Designing a minibinder against a DUF309 protein

The binder covers a largely helical face of a DUF309 domain-containing protein from Cohnella, where aromatic and aliphatic side chains lie among charged ones. All structures and binding effects described here come from computation, with none measured.

The target sequence is MKLLFPFPPPFVDYLAQYHGTRDYFECHEIMEEYWKQQGPVDARYIGCWLVLIRLSVMQYHARRSNGKGAFKLLAKCAAEIDSGLMDEIGLDGERLAEMIRARLAAWGGPEGVRYDDFDLPIREPGLLEAAKRRTSELGAQWSSDGLAAGAAIVNRHKLRDRSDVEEARMASAKRKALGRQRVGEDI

The starting binder, 65 residues long, is QITREEFARLRAQLMLDLGGGYFASALSSSSSDSDSDSDSDSESDEDNREFYLYELRKYINFLRQ

Predicted starting complex, target first:
């Protein structure tokens, strides 16, 4: 079996956030940044990184009661996972694929979505030890209870810089006001 | 090896997967009536809209590069 080694630091960091801090928003930021750097250079594992991004966002949505978002992303993971390539990055790919399918079956649809921790099966001992060490560096416990995560982590997207969102809202409001002054409401 | 065009397509597909359903609905000129799925939870949709707008912003920034 081919093994990706050395393990990419962003992947180790992803695993530490995913299982330690339970900051799934940060998980997808870390992996998305790594993925966009890797795409032009090494395409072999692109599908693995995409599945990991979707898994973290699936957990983010499930914990926030967005059943439509969570179910859609998990179904996409089921359709796209390559268990052999997941083995190569140090996970248990067959077990992960089974876990994904079992969760979809248990949910039965967007309305059946409920949050449970969905810990990724790490096969390679070196990867597990690196992720645990990184979790300790972050001040978190490995396999922490995801439902115990604080509001700042659960709602992380609301704590980002929102200046561009606010500018868009202000521009839209200004455009509507100008339209009322000139011609009346016709937008 | 993957071309820049293929990578751009994968980037767009990721944005659509992460938020495209809500984003597409939100951008429709008559989008509010398209949420006639009996259990519309407009408060949940607004909360998720902020996440989807964030994903859209990242995609737009990617296109400018």
């Amino acid at each position: 079996m081919k093994l990706l080694f050395p393990f990419p630091p962003p992947f180790v960091d992803y695993l530490a956030q995913y299982h330690g801090t339970r900051d799934y928003f940060e998980c997808h930021e870390i992996m998305e940044e790594y993925w966009k750097q890797q795409g032009p250079v090494d395409a072999r594992y692109i599908g693995c990184w995409l599945v990991l991004i979707r898994l973290s966002v699936m957990q983010y949505h499930a914990r926030r009661s967005n059943g439509k978002g969570a179910f859609k992303l998990l179904a996409k993971c089921a359709a796209e996972i390559d268990s052999g390539l997941m083995d190569e990055i140090g996970l248990d790919g067959e077990r992960l694929a089974e876990m994904i399918r079992a969760r979809l079956a248990a949910w039965g649809g967007p309305e059946g979505v409920r949050y449970d921790d969905f810990d990724l099966p790490i096969r390679e001992p070196g990867l597990l030890e690196a992720a645990k060490r990184r979790t300790s560096e972050l001040g978190a416990q490995w396999s922490s209870d995801g439902l115990a995560a604080g509001a700042a982590i659960v709602n992380r997207h609301k704590l980002r810089d929102r200046s561009d969102v606010e500018e868009a809202r202000m521009a839209s409001a200004k455009r509507k006001a100008l339209g009322r002054q000139r011609v009346g409401e016709d937008i | 090896q993957i071309t820049r065009e293929e990578f751009a397509r994968l980037r767009a597909q990721l944005m659509l997967d992460l938020g495209g359903g809500y984003f597409a609905s939100a951008l429709s000129s008559s989008s509010s009536d398209s949420d006639s799925d009996s259990d519309s939870d407009s408060e949940s949709d607004e909360d998720n809209r902020e996440f989807y707008l964030y994903e859209l912003r990242k995609y737009i920034n990617f296109l400018r590069q």

The binder meets this face mainly through its first and third helices. Each candidate adds binder mutations to the best design so far, initially the starting binder.

With I2->L + F7->M + L10->I + Y22->F in place, the binder is predicted to roughly match the starting design. I10 adds contact with target L50, but M7 loses target K36 and G39, and F22 lacks the hydroxyl that bonded to target N66. Gains and losses may cancel, and the starting design stays.

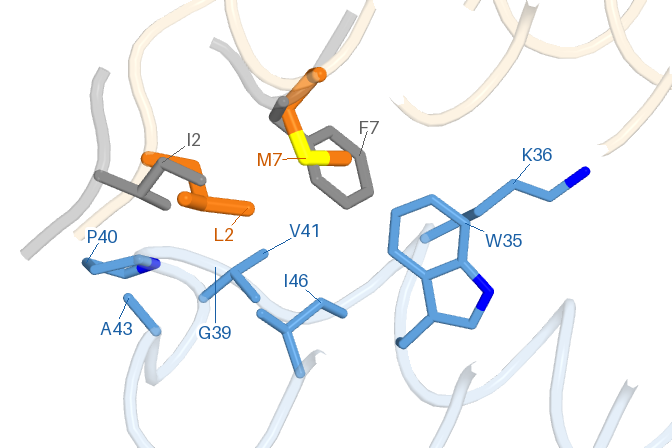
F7->M and I2->L near target W35, K36, G39, A43 and I46, with old side chains gray, new ones orange and target residues blue. Each close-up shows one of several predicted models, with close polar atoms joined by dashes; the text follows the consensus of the predictions, so the two can differ.

Introducing S44->D + D47->Y impairs predicted binding. S44 only grazes target S65, whereas D47 forms salt bridges with target R64 and K158, which tyrosine cannot do. The candidate has no reliable modelled placement, so its new contacts are unknown.

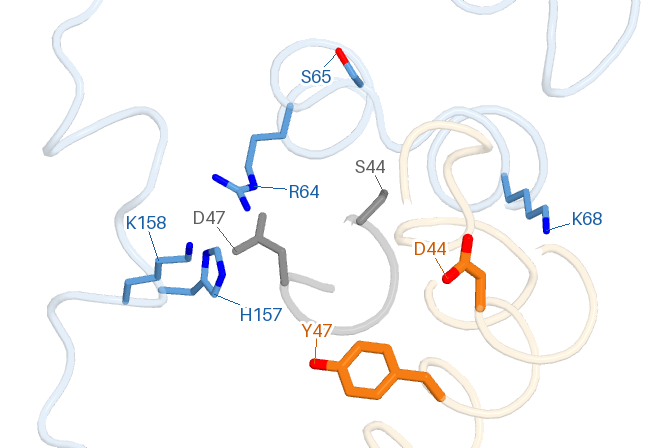
D47->Y and S44->D overlaid on the earlier pose, near target R64, S65 and K158.

The I2->T + E50->L + Y54->R + K58->R form is predicted to perform worse than the best design so far, and its position is uncertain. One possible cost is replacing Y54, whose ring rests against target F25 while it hydrogen-bonds to target E29 and R160.

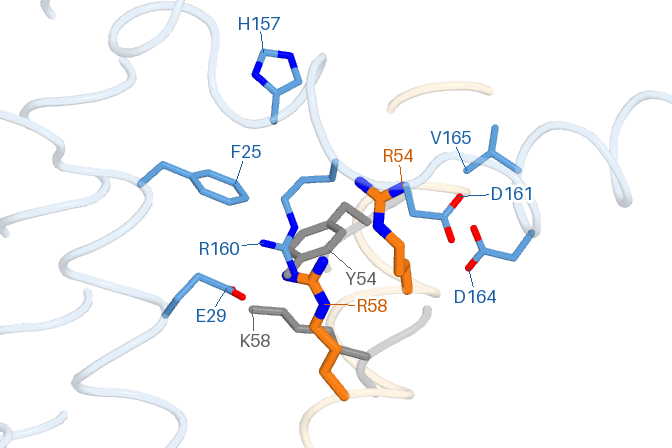
Y54->R and K58->R overlaid on the earlier pose, near target F25, E29 and R160.

For the E46->D + R57->H candidate, the interface is computed to bind worse, with no dependable pose. Neither original residue touches the target consistently, so contacts do not explain this.

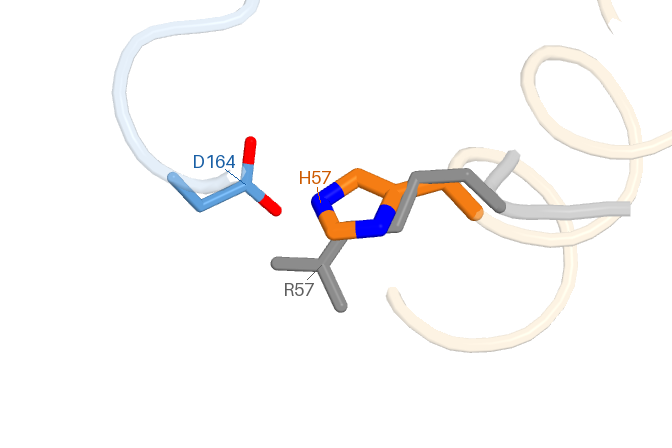
R57->H beside target D164.

With N48->Q + F51->N, the binder is predicted to underperform the best design so far and cannot be placed confidently. N48 hydrogen-bonds to target N66, and F51 nestles among target F25, V57, Y60, H61 and H157. A small polar asparagine probably fills that ring-lined site poorly.

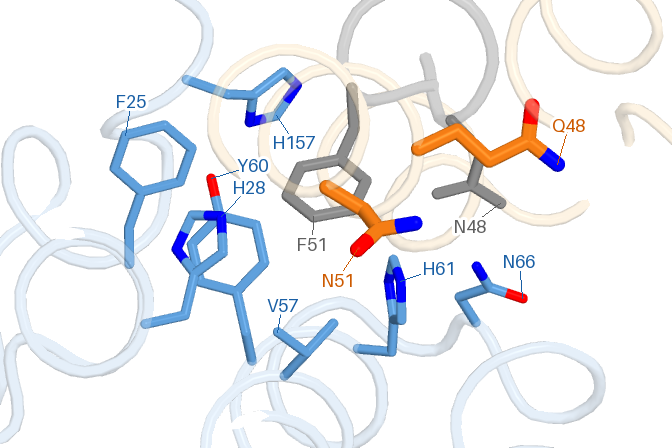
F51->N and N48->Q overlaid on the earlier pose, near target F25, V57, Y60, H61 and N66.

Introducing L10->E + D17->W + L18->V + G21->Y weakens predicted binding and leaves the pose unresolved. It puts a charge beside target W35, removes the salt bridge to target R54, and shortens the side chain lying against target V57 and L73. Any of these could be responsible.

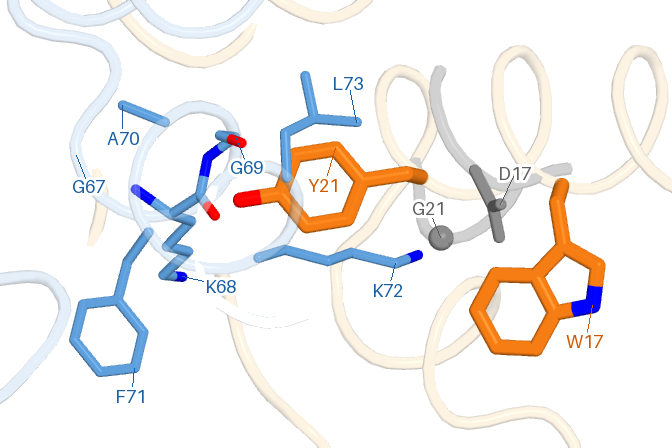
G21->Y and D17->W overlaid on the earlier pose, near target K68, K72 and L73.

The L14->M + Y54->Q form also fares worse in prediction, without a trustworthy pose. L14 sits among target E32, W35, L50 and I53. Flexible methionine may fit there less well, and glutamine gives up the ring that meets target F25.

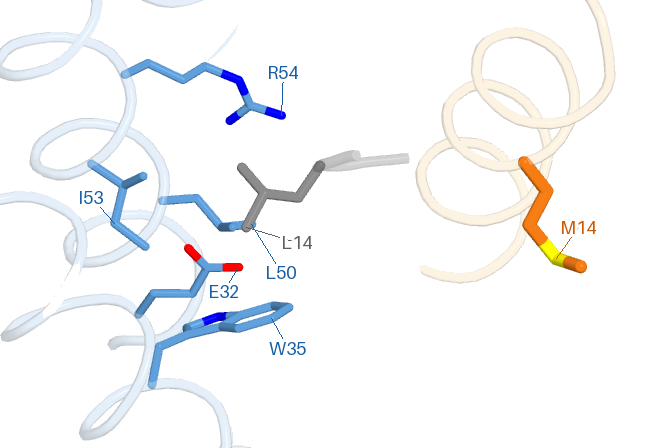
L14->M overlaid on the earlier pose, near target E32, W35, L50 and I53.

For F7->M + F62->W, the interface is predicted to bind far better. M7 retains the contacts with target W35, K36 and G39, while the larger W62 reaches target K36, which F62 does not. Binder Q1 now hydrogen-bonds to the backbone of target P40, and the backbone of binder I2 to that of target G39. A better-seated N-terminus may explain the gain, though neither mutation is tested alone. Both are carried forward.

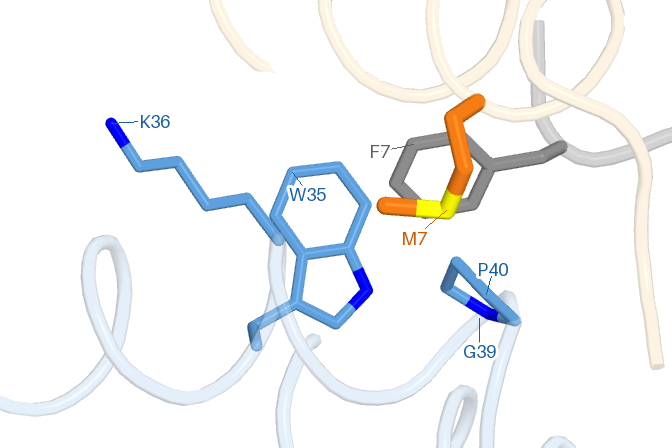
F7->M beside target W35, K36, G39 and P40.

With Q1->D + S31->H + R49->Y + E55->N, the binder is predicted to fall far below the new best design so far, and its placement is unclear. Of the replaced residues, only Q1 and E55 make steady contact, so their hydrogen bonds to target P40 and H28 are plausible losses.

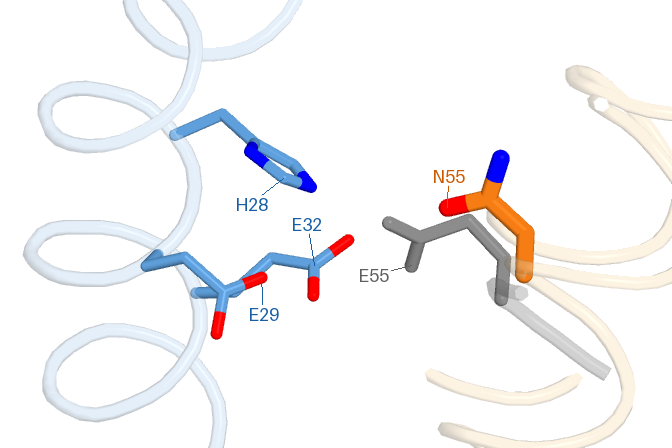
E55->N overlaid on the earlier pose, near target H28, E29 and E32.

Introducing L14->Q + N48->F severely impairs predicted binding, and no convincing pose emerges. Glutamine brings a polar amide to the greasy target L50 and I53, while phenylalanine cannot hydrogen-bond to target N66. Both likely mismatch their surroundings.

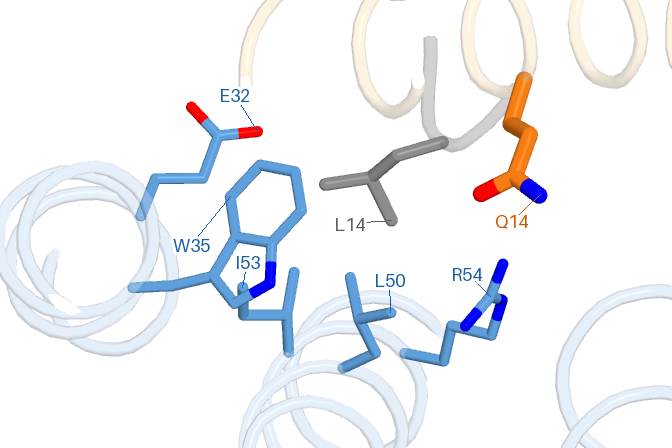
L14->Q overlaid on the earlier pose, near target W35, L50 and I53.

The I2->L + L16->I form is predicted to perform better than the best design so far. L2 keeps the backbone bond to target G39 and adds contact with target A43 and I46, while binder Q1 trades its hydrogen bond for contact with target V41. Position 16 has no steady contact either way, making leucine's reach the likelier, though unproven, explanation. Both mutations are kept.

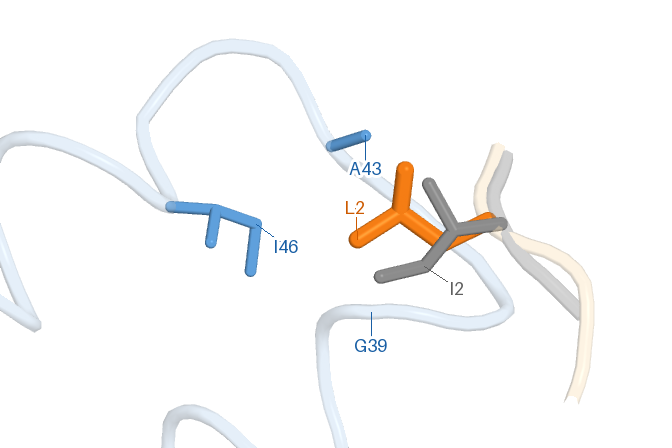
I2->L beside target G39, A43 and I46.

For Q1->Y + L2->H, the interface is computed to bind far worse. Y1 loses target P40 and V41. H2 still touches target A43 and I46 but lacks the backbone bond to target G39, and binder M7 slips off target K36 and G39. The N-terminus seems to come unseated.

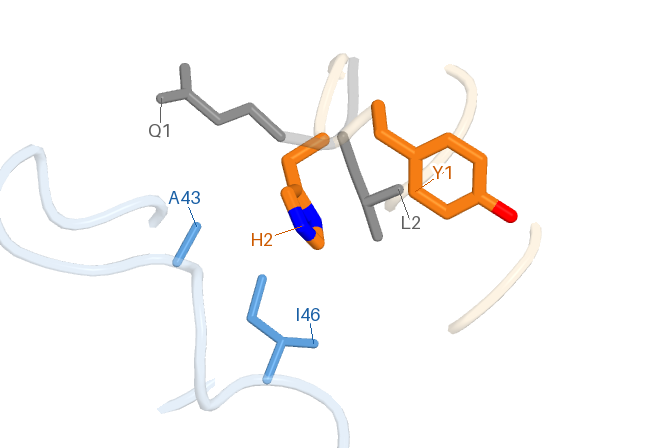
L2->H and Q1->Y near target A43 and I46, with the old binder overlaid on the new pose.

With L2->V + D41->E, the binder is predicted to trail the best design so far. The shorter valine keeps the backbone bond but misses target A43 and I46. E41, despite its unchanged charge, loses the salt bridge to target K68. Side-chain length may matter in both places.

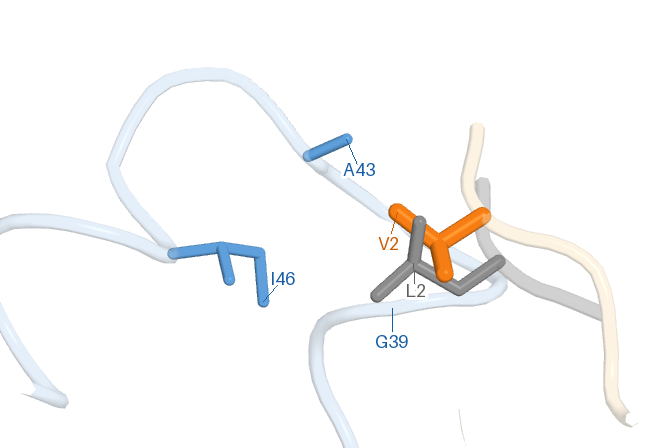
L2->V beside target G39, A43 and I46.

Introducing R11->K + L18->D + D37->N + E50->Q sharply reduces predicted binding and leaves no credible pose. L18 lies against target I53, V57 and L73, where burying an aspartate is probably costly. Q50 also forfeits the charge that pairs with target K158.

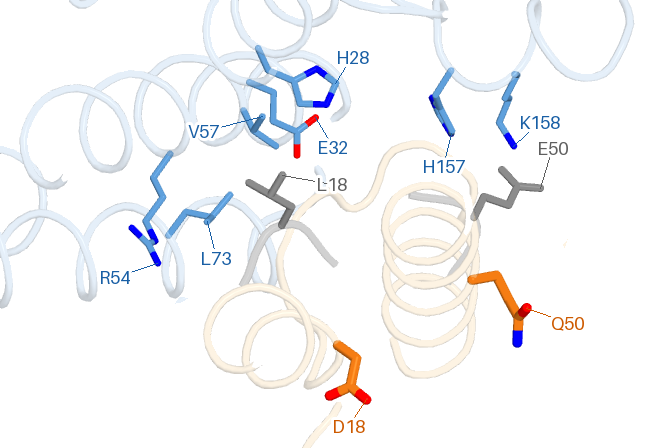
L18->D and E50->Q overlaid on the earlier pose, near target V57, L73, H157 and K158.

The D37->E + E43->F + F51->E + E55->N form performs far worse in prediction, again without a settled pose. D37 and E43 have no steady contacts to lose. Charging the aromatic site around target F25 and Y60 is a likely cause, although N55 may also disturb the bond to target H28.

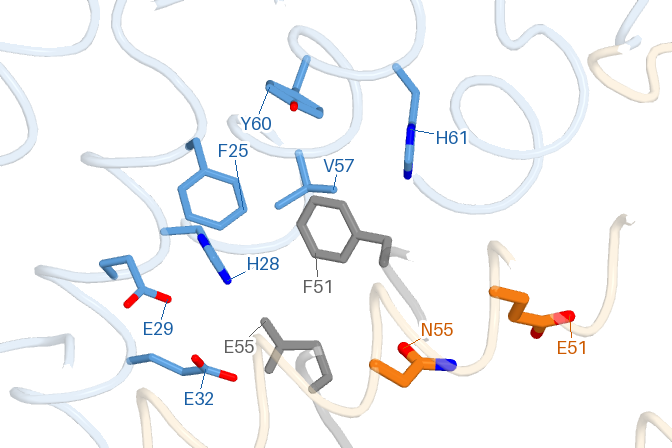
F51->E and E55->N overlaid on the earlier pose, near target F25, H28, Y60 and H61.

For Q1->H + L2->M + S36->Y + N48->D, the interface is predicted to bind far worse. H1 only brushes target P40, and M2 loses target A43. D48 still hydrogen-bonds to target N66, and new polar contacts elsewhere apparently fail to compensate.

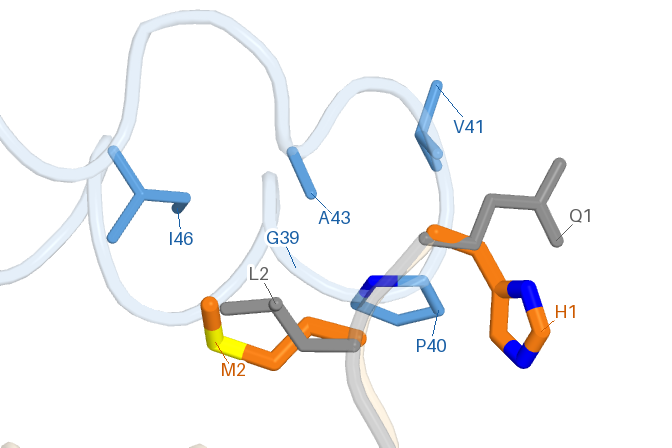
L2->M and Q1->H near target G39, P40, V41, A43 and I46.

With Q1->I + N48->D, the binder is expected to fall well short of the best design so far. I1 leaves target P40 and V41, and binder L18 loses its backbone hydrogen bond to target H61, although D48 keeps target N66. As in the previous candidate, losing Q1 cannot be separated from adding a charge at position 48.

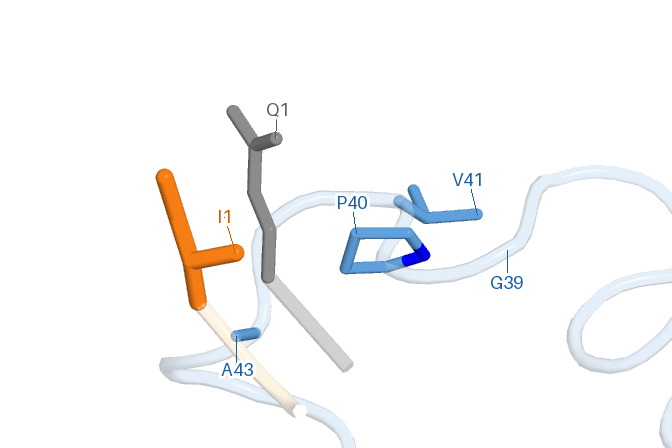
Q1->I near target G39, P40, V41 and A43.

Introducing L10->I + R11->Y + S25->E + E50->K improves predicted binding. R11 holds a positive charge near target K36, whereas Y11 hydrogen-bonds to that lysine and lies against target E32 and W35. I10 adds target L50, and E25 just grazes target K68. K50 still touches target H157, but the salt bridges from binder positions 47 and 50 to target K158 disappear. Relieved repulsion and fuller packing plausibly outweigh this, and all four mutations are kept.

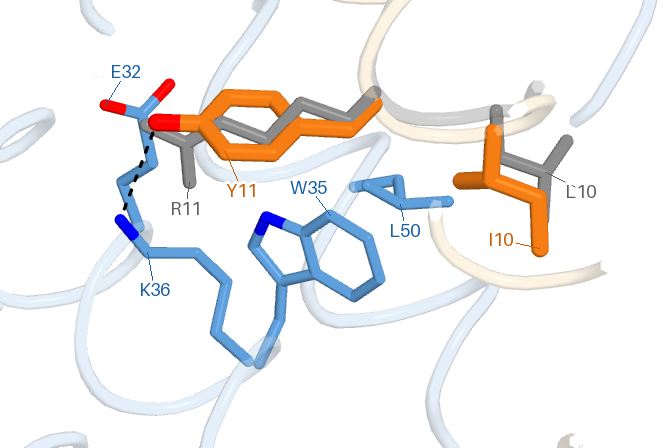
R11->Y and L10->I near target E32, W35, K36 and L50, with the old binder overlaid on the new pose.

This candidate is the best overall, with a confidently modelled interface and far better predicted binding than the starting design. It carries I2->L + F7->M + L10->I + R11->Y + L16->I + S25->E + E50->K + F62->W.

Its sequence is QLTREEMARIYAQLMIDLGGGYFAEALSSSSSDSDSDSDSDSESDEDNRKFYLYELRKYINWLRQ

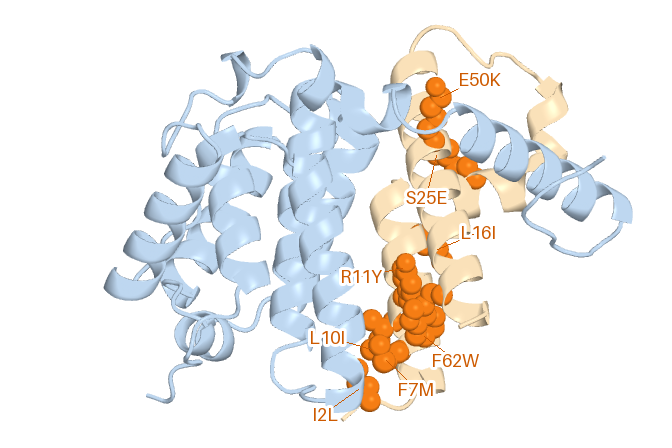
The whole final complex, with the target pale blue, the binder pale orange and side chains that differ from the start as orange spheres.

Since mutations come in groups, the preferences at single positions are inferences. The predictions favor a seated binder N-terminus, with glutamine at 1 against target P40 and V41, and leucine at 2 reaching target A43 and I46 while its backbone bonds to target G39. Around target W35 and K36 they favor uncharged packing from binder M7, I10, Y11 and W62. The central patch suits leucines at binder positions 14 and 18, and target F25 suits aromatic rings at binder positions 51 and 54.

At the edges, the predictions favor complementary partners: binder D17, D41 and D47 for target R54, K68 and R64 respectively, N48 for target N66, and K58 for target E29 and E32. They argue against polar or charged replacements at binder positions 14, 18 and 51, shortening position 2, and giving up Q1 or N48.